A phenylalanine stands out from a β-strand of the YaeQ family protein from Catenovulum, marking one side of a site that stretches across the sheet. A 68-residue minibinder covers this site with two helices and a short strand. All structures and changes in binding described here are computed, not measured.

Target sequence: MADGSTIIKADINVSHIDSQDFLTRSEILAVHQAESNQHLVQRILAWAIFRHQQLQMSKAICIGDEPDLFVKRNDVQFEHWIEVDQLSLDRLEKAEAKSEHVWLFYCDQQKAQKLHKLINKHPNLQLVEYDADLVESLSQLVSKNLSWSVMIDHDLLTVAAGDAFFQSKLTLFHPLTVPALDLIH

Starting binder: MRRRRRYRRFNSPRERKLSKQLVKAHKELFKALDKMENGDDDGSDDLKEKVENLLEEMRKLIRELRKQ

Predicted starting complex, target first:
């Protein structure tokens, strides 16, 4: 199997300021040659900010029908199914059949347009929007040794990557009739 | 959907000073949290107070940087 993967050592300290929840995310990440830096940054950010002790990242983005990140309920069911960058309606249907909650973390509003239109019909779907300029800026800073400081205060996301410093809005969308699962603030 | 311009570079000396202070405070926070979890002094009042002070400093710096 010649997958063309590169290895990135990622060490991220994450602080959720208002909830006072503090996480260290440390992992050796395999990055498939087909994965763009924009997709990788969105995947790393989702991994950093999602507040669940049992969150797992898929071993490779190109493996089968697995979600990009997930929390298992048991051998066959997911508590959380997390997609990065895009989520087709067909894949949403498959994810909902196997999962209690489905998430899309994205920065391109056009890629989420259909899901926004249907969100009130999907009680377990939540959408998390990054600022596209943040994702683009961080994608230019990806290196083999990635060490970020990530801070969330309400809807303000602050990222320090080396000497670079970014602040942007992080927006959660959920069905109007369903309380948010606030696992990102 | 409205595009939001959120990319901020450190353009002023004040912004650079504040961001460096924030990153330093964040690193110190995790050092203190690590000592509380792994140290023999299991949650001493001094370490808890240090964490609270660092968190308050970080809140102020985050909010001040947003105003810039």
């Amino acid at each position: 199997m010649a997958d063309g993967s590169t290895i990135i050592k990622a060490d991220i300290n994450v602080s959720h300021i208002d909830s006072q929840d503090f996480l260290t995310r440390s992992e050796i990440l395999a990055v498939h040659q087909a994965e763009s830096n924009q997709h990788l940054v969105q995947r790393i950010l989702a991994w950093a900010i999602f507040r669940h002790q049992q969150l797992q990242m898929s071993k490779a983005i190109c493996i089968g029908d697995e979600p990009d990140l997930f929390v298992k309920r048991n051998d066959v069911q997911f508590e959380h199914w997390i997609e990065v960058d895009q989520l087709s309606l067909d894949r949403l249907e498959k994810a909902e059949a196997k999962s209690e909650h489905v998430w899309l973390f994205y920065c391109d509003q056009q890629k989420a347009q259909k899901l926004h239109k249907l969100i009130n019909k999907h009680p377990n779907l939540q959408l998390v929007e990054y600022d596209a300029d943040l994702v683009e800026s961080l994608s230019q800073l990806v290196s083999k040794n990635l060490s970020w400081s990530v801070m969330i205060d309400h809807d303000l996301l602050t990222v320090a990557a080396g000497d670079a410093f970014f602040q942007s809005k992080l927006t959660l969308f959920h069905p109007l009739t369903v309380p948010a699962l606030d696992l990102i603030h | 959907m409205r595009r939001r311009r959120r990319y901020r570079r450190f353009n002023s000396p004040r912004e650079r000073k504040l961001s460096k202070q924030l990153v330093k405070a964040h690193k110190e926070l995790f050092k203190a949290l690590d000592k509380m979890e792994n140290g023999d002094d299991d949650g001493s009042d001094d370490l808890k107070e240090k964490v609270e002070n660092l968190l308050e400093e970080m809140r102020k710096l985050i909010r001040e940087l947003r105003k810039q």

That phenylalanine, target Phe165, initially meets binder Phe10, Ser19, Leu22 and Leu65. Across the site, target Phe22 meets binder Leu29, Phe30, Leu33 and Leu55. Every mutation is in the binder, and each variant is built on and compared with the best design so far.

Consider Y7W+L33R, which is predicted to leave binding about the same. The pose shifts, and loop residue 7 lets go of target Ser137 and Phe166. In the first helix, Arg33 still lies against target Phe22 and adds a hydrogen bond to its backbone, perhaps compensating. The starting design stays.

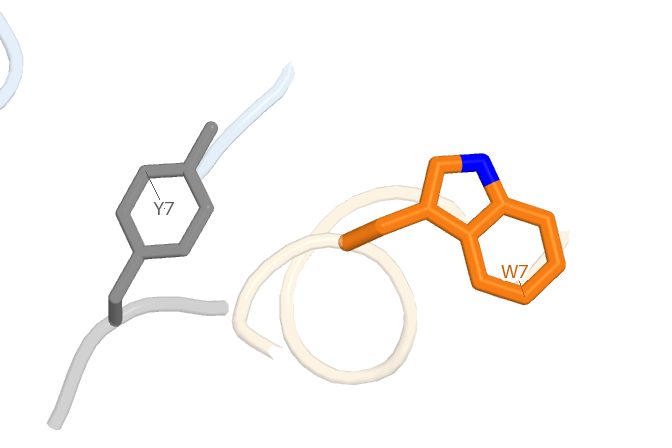
Y7W, with the old binder laid onto the new pose, shows the old side chain in gray and the new in orange; target residues, blue in close-ups, are too distant to appear. Here and below, any dashes link polar atoms that lie close in one sampled model; the text counts only contacts that most of the models share.

Predicted affinity following R5A+F30I turns out far lower. Binder Arg5 only grazes the target, whereas Phe30, in the first helix, spreads over target Asn13, Val14, Phe22 and Leu23. Isoleucine reaches only Asn13, suggesting that a short, branched side chain cannot replace the flat ring.

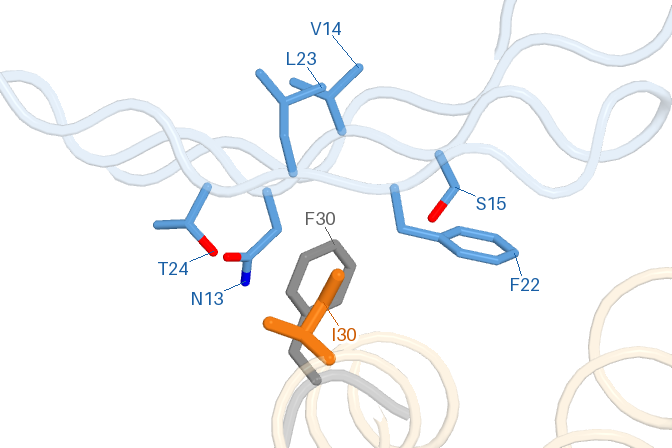
F30I is shown with target Asn13, Val14, Phe22 and Leu23.

Put simply, R8Y+H26T+F30S makes the modelled binder stick far less tightly. No reliable pose emerges. A plausible cause is the removal of both helix rings, Phe30 and His26, the latter of which hydrogen-bonds to target Ser15 and touches Asn13, Ser149 and Met151.

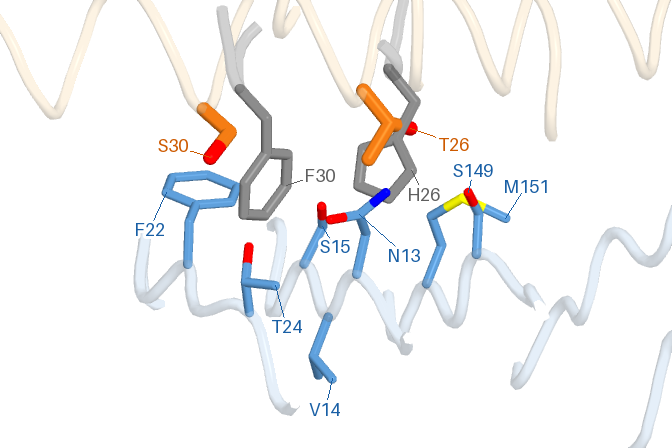
H26T+F30S is shown with target Asn13, Ser15, Phe22 and Met151.

From what the model says, R3K+E52Q+R66A likely enhances binding. In the second helix, Gln52 hydrogen-bonds to target Gln20, where glutamate has no lasting contact; an amide can donate as well as accept. Ala66 gives up target Leu156 but keeps its backbone hydrogen bond to Gln167, and binder residue 3 stays off the interface. Target Phe165 exchanges binder Leu22 for Asn11 and Glu15. The contributions cannot be separated, and all three mutations are carried forward.

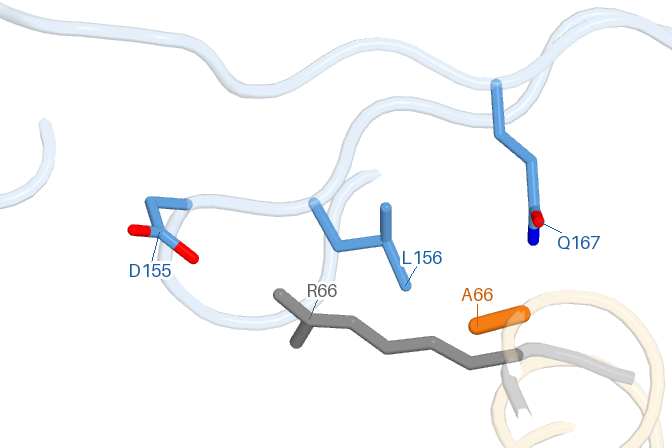
R66A is shown with target Asp155, Leu156 and Gln167.

Once E15L+F30N is in the sequence, affinity is expected to be far lower. Binder Leu15 still touches target Phe165, although binder Asn11 loses its hold there. Asn30 hydrogen-bonds to target Asn13 but abandons the ring's packing, and that bond seems poor payment for the lost nonpolar surface.

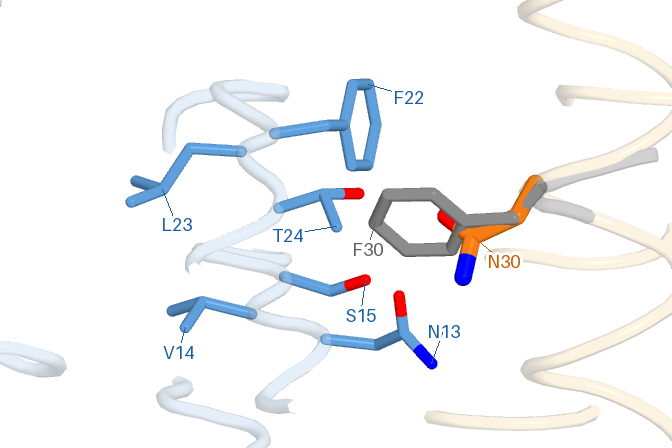
F30N is shown with target Asn13, Val14, Phe22 and Leu23.

Consider R9H+L29F+L55N, which is predicted to worsen binding greatly. Strand residue 9 releases target Phe166, while the bulkier Phe29 remains against target Phe22. In the second helix, Asn55 hydrogen-bonds to the backbone of target Ile17 but leaves Phe22. Disturbing the leucines around that ring may be the main cost.

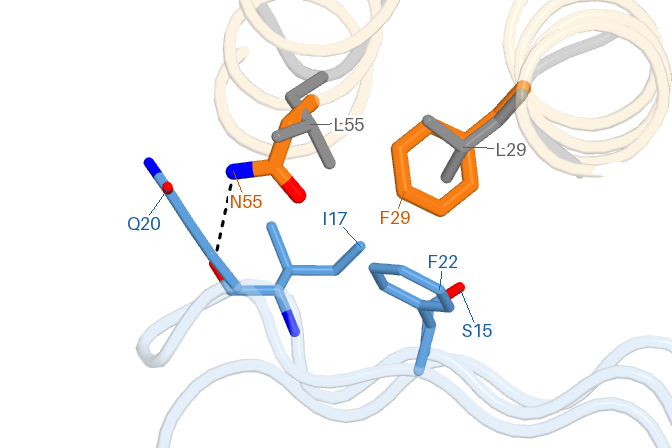
L29F+L55N is shown with target Ser15, Ile17, Gln20 and Phe22.

Computed affinity following Y7T+F30W turns out lower. Thr7 loses the tyrosine's contact, now with target Leu141. Trp30 retains target Asn13, Phe22 and Leu23 and hydrogen-bonds to Ser15, but it loses Val14 and the pose shifts. The larger ring appears to be only a partial substitute for phenylalanine.

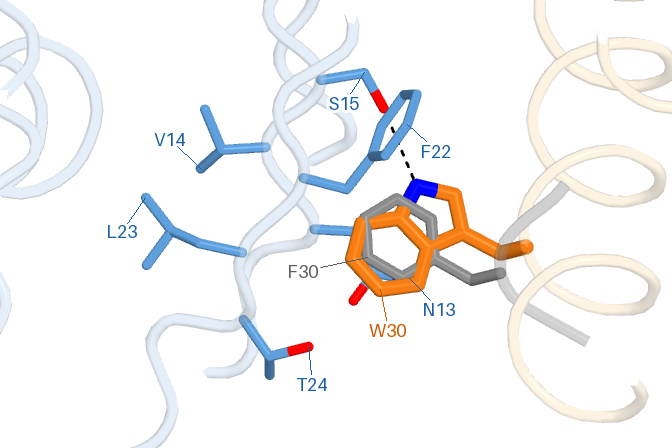
F30W is shown with target Asn13, Ser15, Phe22 and Leu23.

Put simply, N11D+E15D+I62M is predicted to make this binder stick less tightly. Met62, in the second helix, preserves isoleucine's contacts with target Met151, Leu156 and Gln167. Neither aspartate holds target Phe165, and binder Asn11's hydrogen bond to its backbone disappears. Short, charged side chains probably suit that ring poorly, and new contacts from binder Tyr7 do not rescue the variant.

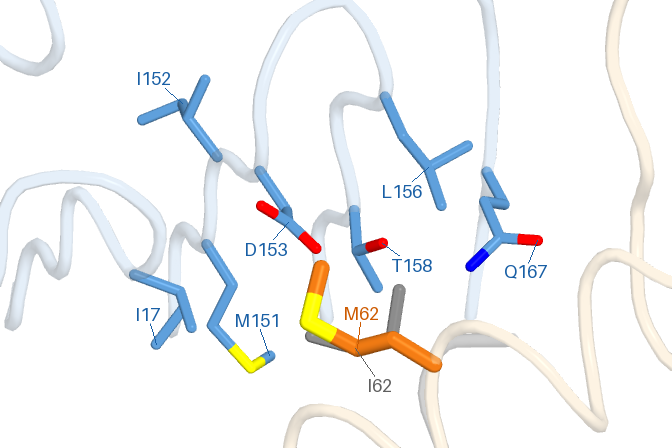
I62M is shown with target Ile17, Met151, Leu156 and Gln167.

From what the model says, F30E+L33I likely diminishes binding sharply. Ile33 touches target Phe22 just as leucine does. Glu30 also touches it but loses target Asn13, Val14 and Leu23. Reduced coverage and a charge beside a nonpolar ring are the probable penalties.

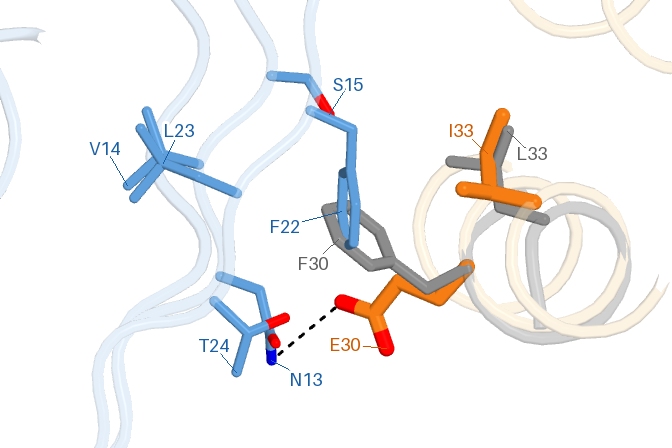
F30E+L33I is shown with target Asn13, Val14, Phe22 and Leu23.

Once Y7V+E15Y+S19F is in the sequence, predicted affinity is essentially unchanged. Val7 settles against target Asp133, Leu134 and Phe166, and Phe19 extends from the first helix to target Ala160, Asp163 and Ala164 as well as Phe165. Binder residues 11 and 15, however, both leave Phe165. Gains and losses may cancel, and the variant is not kept.

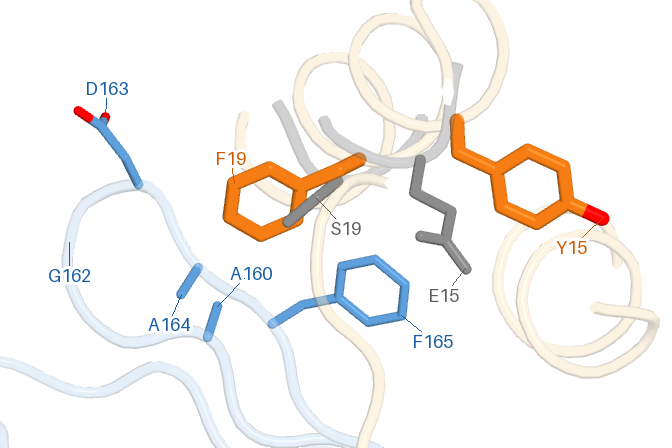
E15Y+S19F is shown with target Ala160, Asp163, Ala164 and Phe165.

Consider E15D+R59Q+I62K, which weakens modelled binding severely and yields no dependable pose. Before mutation, binder Glu15 rests on target Phe165, Arg59 on target Ile17, and Ile62 on target Met151 and Leu156. Placing lysine's charge in that last hydrophobic patch is a reasonable suspect, though it is not tested alone.

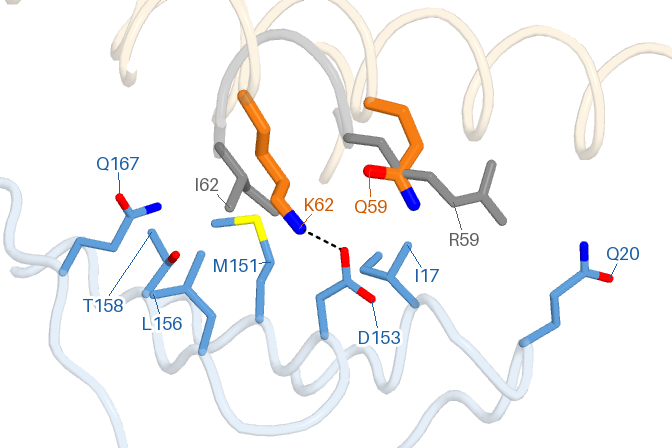
R59Q+I62K is shown with target Ile17, Met151, Leu156 and Gln167.

Predicted affinity following Y7F+K20Y turns out higher. Without the hydroxyl, residue 7 leaves target Leu141 and nestles among Asp131, Asp133, Leu134, Phe166 and Ser168. In the first helix, Tyr20 replaces an unengaged lysine, setting its ring against target Phe165 and hydrogen-bonding to Asp163. The pose shifts: binder Asn11 and Glu15 release Phe165, while Arg8 and Phe10 pair backbone to backbone with target Gln167 and Phe165, as neighbouring strands do in a sheet. Either mutation or both may be responsible, and both are carried forward.

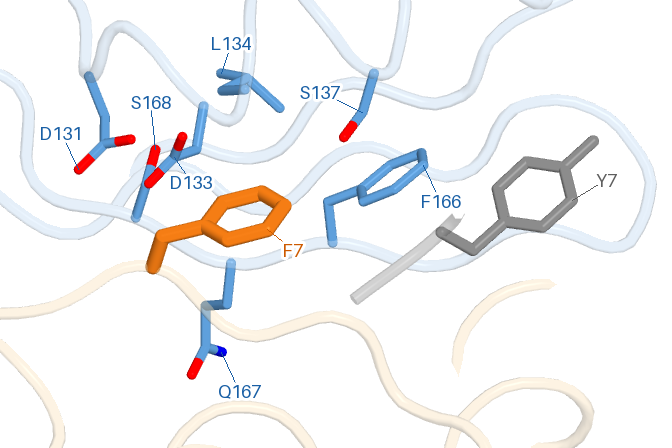
Y7F, with the old binder laid onto the new pose, is shown with target Asp131, Asp133, Leu134, Phe166 and Ser168.

Put simply, R8A+R59E+A66E makes the modelled binder stick far less tightly. There is no trustworthy pose to explain why. Together the mutations make the binder more negative, and the glutamates in its second helix may be unwelcome near target Ile17 and Asp153.

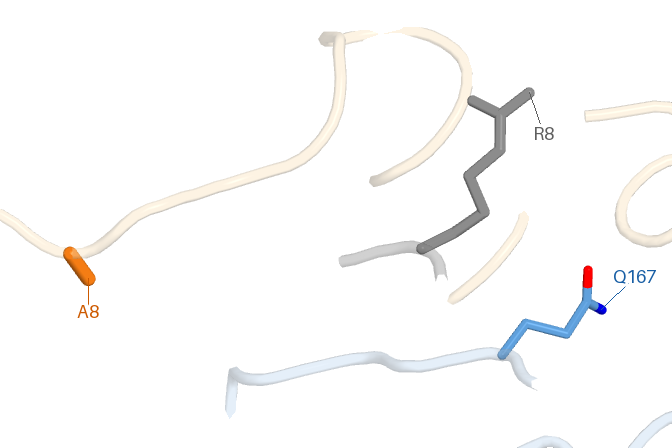
R8A, with the variant laid onto the earlier design's pose, is shown with target Gln167.

From what the model says, S19A+A25L+I62M likely diminishes binding. Ala19 still meets target Phe165, and Leu25 stays off the interface. Met62 keeps target Met151 and Gln167 but trades Ile17 for Asp153. Both variants containing I62M fare worse, hinting that branched isoleucine fits better than flexible methionine, although neither isolates it.

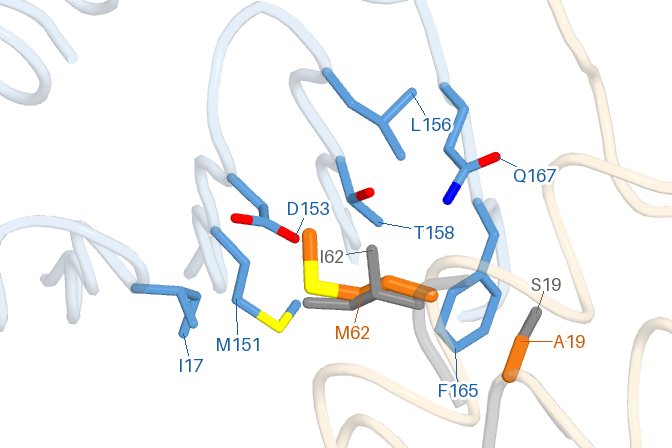
S19A+I62M is shown with target Ile17, Met151, Asp153 and Phe165.

Once R5E+R8H+F10M is in the sequence, affinity is expected to stay about the same. Glu5 has no stable target partner. His8 and Met10 preserve the strand pairing, and Met10 still lies against target Phe165 and Gln167. Bonds made through the backbone can apparently survive some side-chain changes. The best design so far is retained.

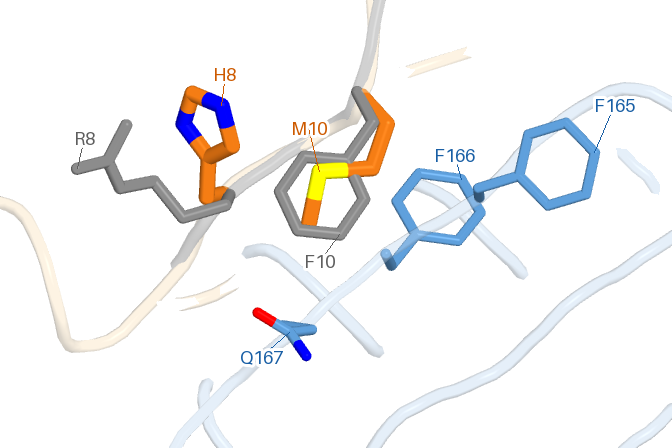
R8H+F10M is shown with target Phe165, Phe166 and Gln167.

Consider R4K+L29F+R63K, which is predicted to worsen binding greatly. Loop residue 4 has only a glancing contact to lose, but Lys63 drops arginine's salt bridge to target Asp153. Phe29 stays on target Phe22, while hydrogen bonds to target Asp163 and Gln20 vanish elsewhere. The lost salt bridge may matter, as may the extra bulk of Phe29, which again accompanies a large decline.

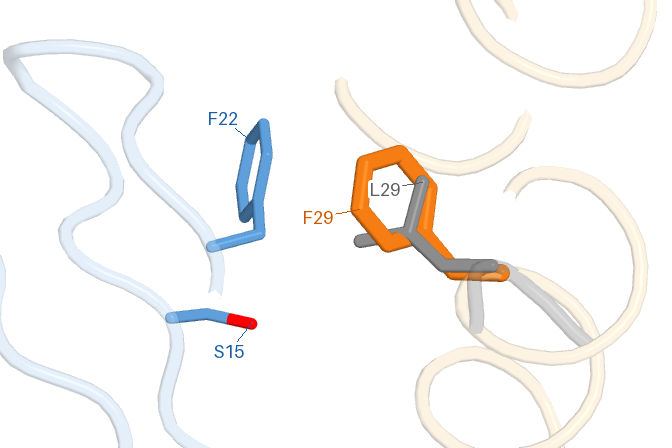
L29F is shown with target Ser15 and Phe22.

Computed affinity following F10G+S19M turns out far lower. Met19 maintains contact with target Phe165, but Gly10 scarcely reaches it and loses the backbone pairing. The pose shifts, and binder Phe7 leaves target Asp131, Asp133 and Leu134. Since methionine is tolerated at position 10, glycine's flexibility and missing side chain plausibly loosen the strand.

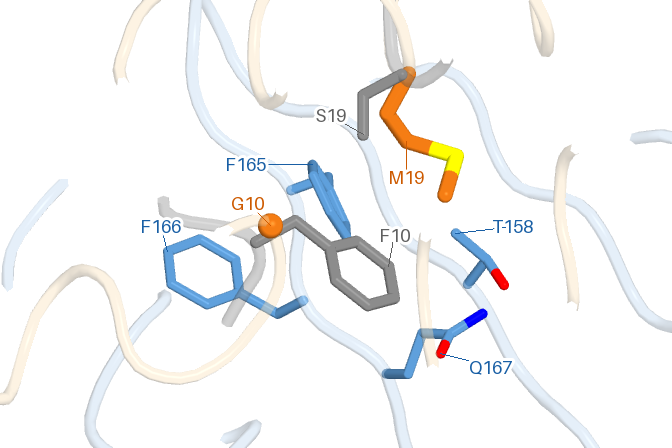
F10G+S19M is shown with target Thr158, Phe165, Phe166 and Gln167.

Put simply, R8K+D42K is predicted to make this binder stick less tightly. Lys8 keeps its backbone bond to target Gln167, and residue 42, in the second helix, is off the interface. Despite some new packing elsewhere, binder Phe10 loses its backbone bond to target Phe165, and Arg16 and Tyr20 lose their hydrogen bonds to target Asp163. The mutated residues' own contacts do not explain this.

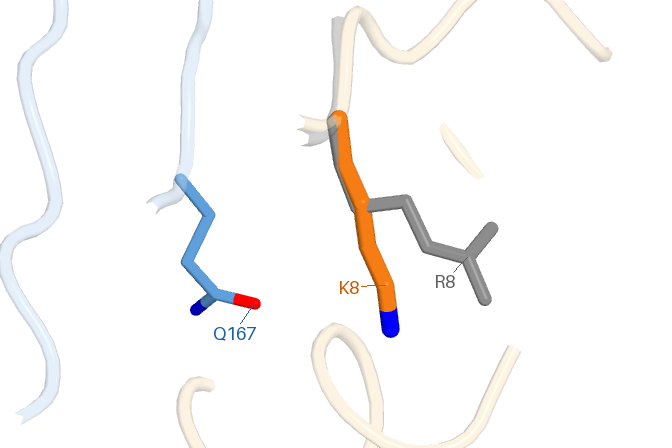
R8K is shown with target Gln167.

The best design overall carries R3K+Y7F+K20Y+E52Q+R66A. It is predicted to bind better than the starting design, and its interface is modelled with confidence.

Final binder: MRKRRRFRRFNSPRERKLSYQLVKAHKELFKALDKMENGDDDGSDDLKEKVQNLLEEMRKLIRELAKQ

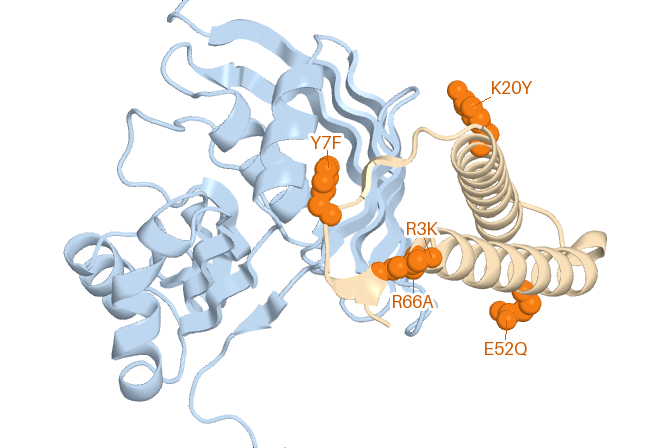
The whole final complex shows the target in pale blue, the binder in pale orange, and side chains that differ from the start as orange spheres.

The predictions favor a binder that covers the target's sheet with closely fitted nonpolar side chains. Phenylalanine at binder position 30 has the most consistent support, since every variant replacing it fares worse, albeit always alongside other mutations. Binder Leu29 and Leu55 join it around target Phe22, and Ile62 suits target Ile17 and Met151. Around this core, the favored polar pairs are binder His26 with target Ser15, Gln52 with target Gln20, and Arg63 with target Asp153.

On the other side of the site, the predictions favor binder Phe7 beside target Leu134 and Phe166, together with Tyr20 reaching target Phe165 and Asp163. Binder positions 8 and 10 supply backbone pairing, with a substantial nonpolar side chain, phenylalanine or methionine, at 10. The changes to avoid, as far as combined mutations can show, are glycine at 10, a bulky ring at 29, polar replacements at 30 or 55, methionine or lysine at 62, and added negative charge on the binding face of the second helix.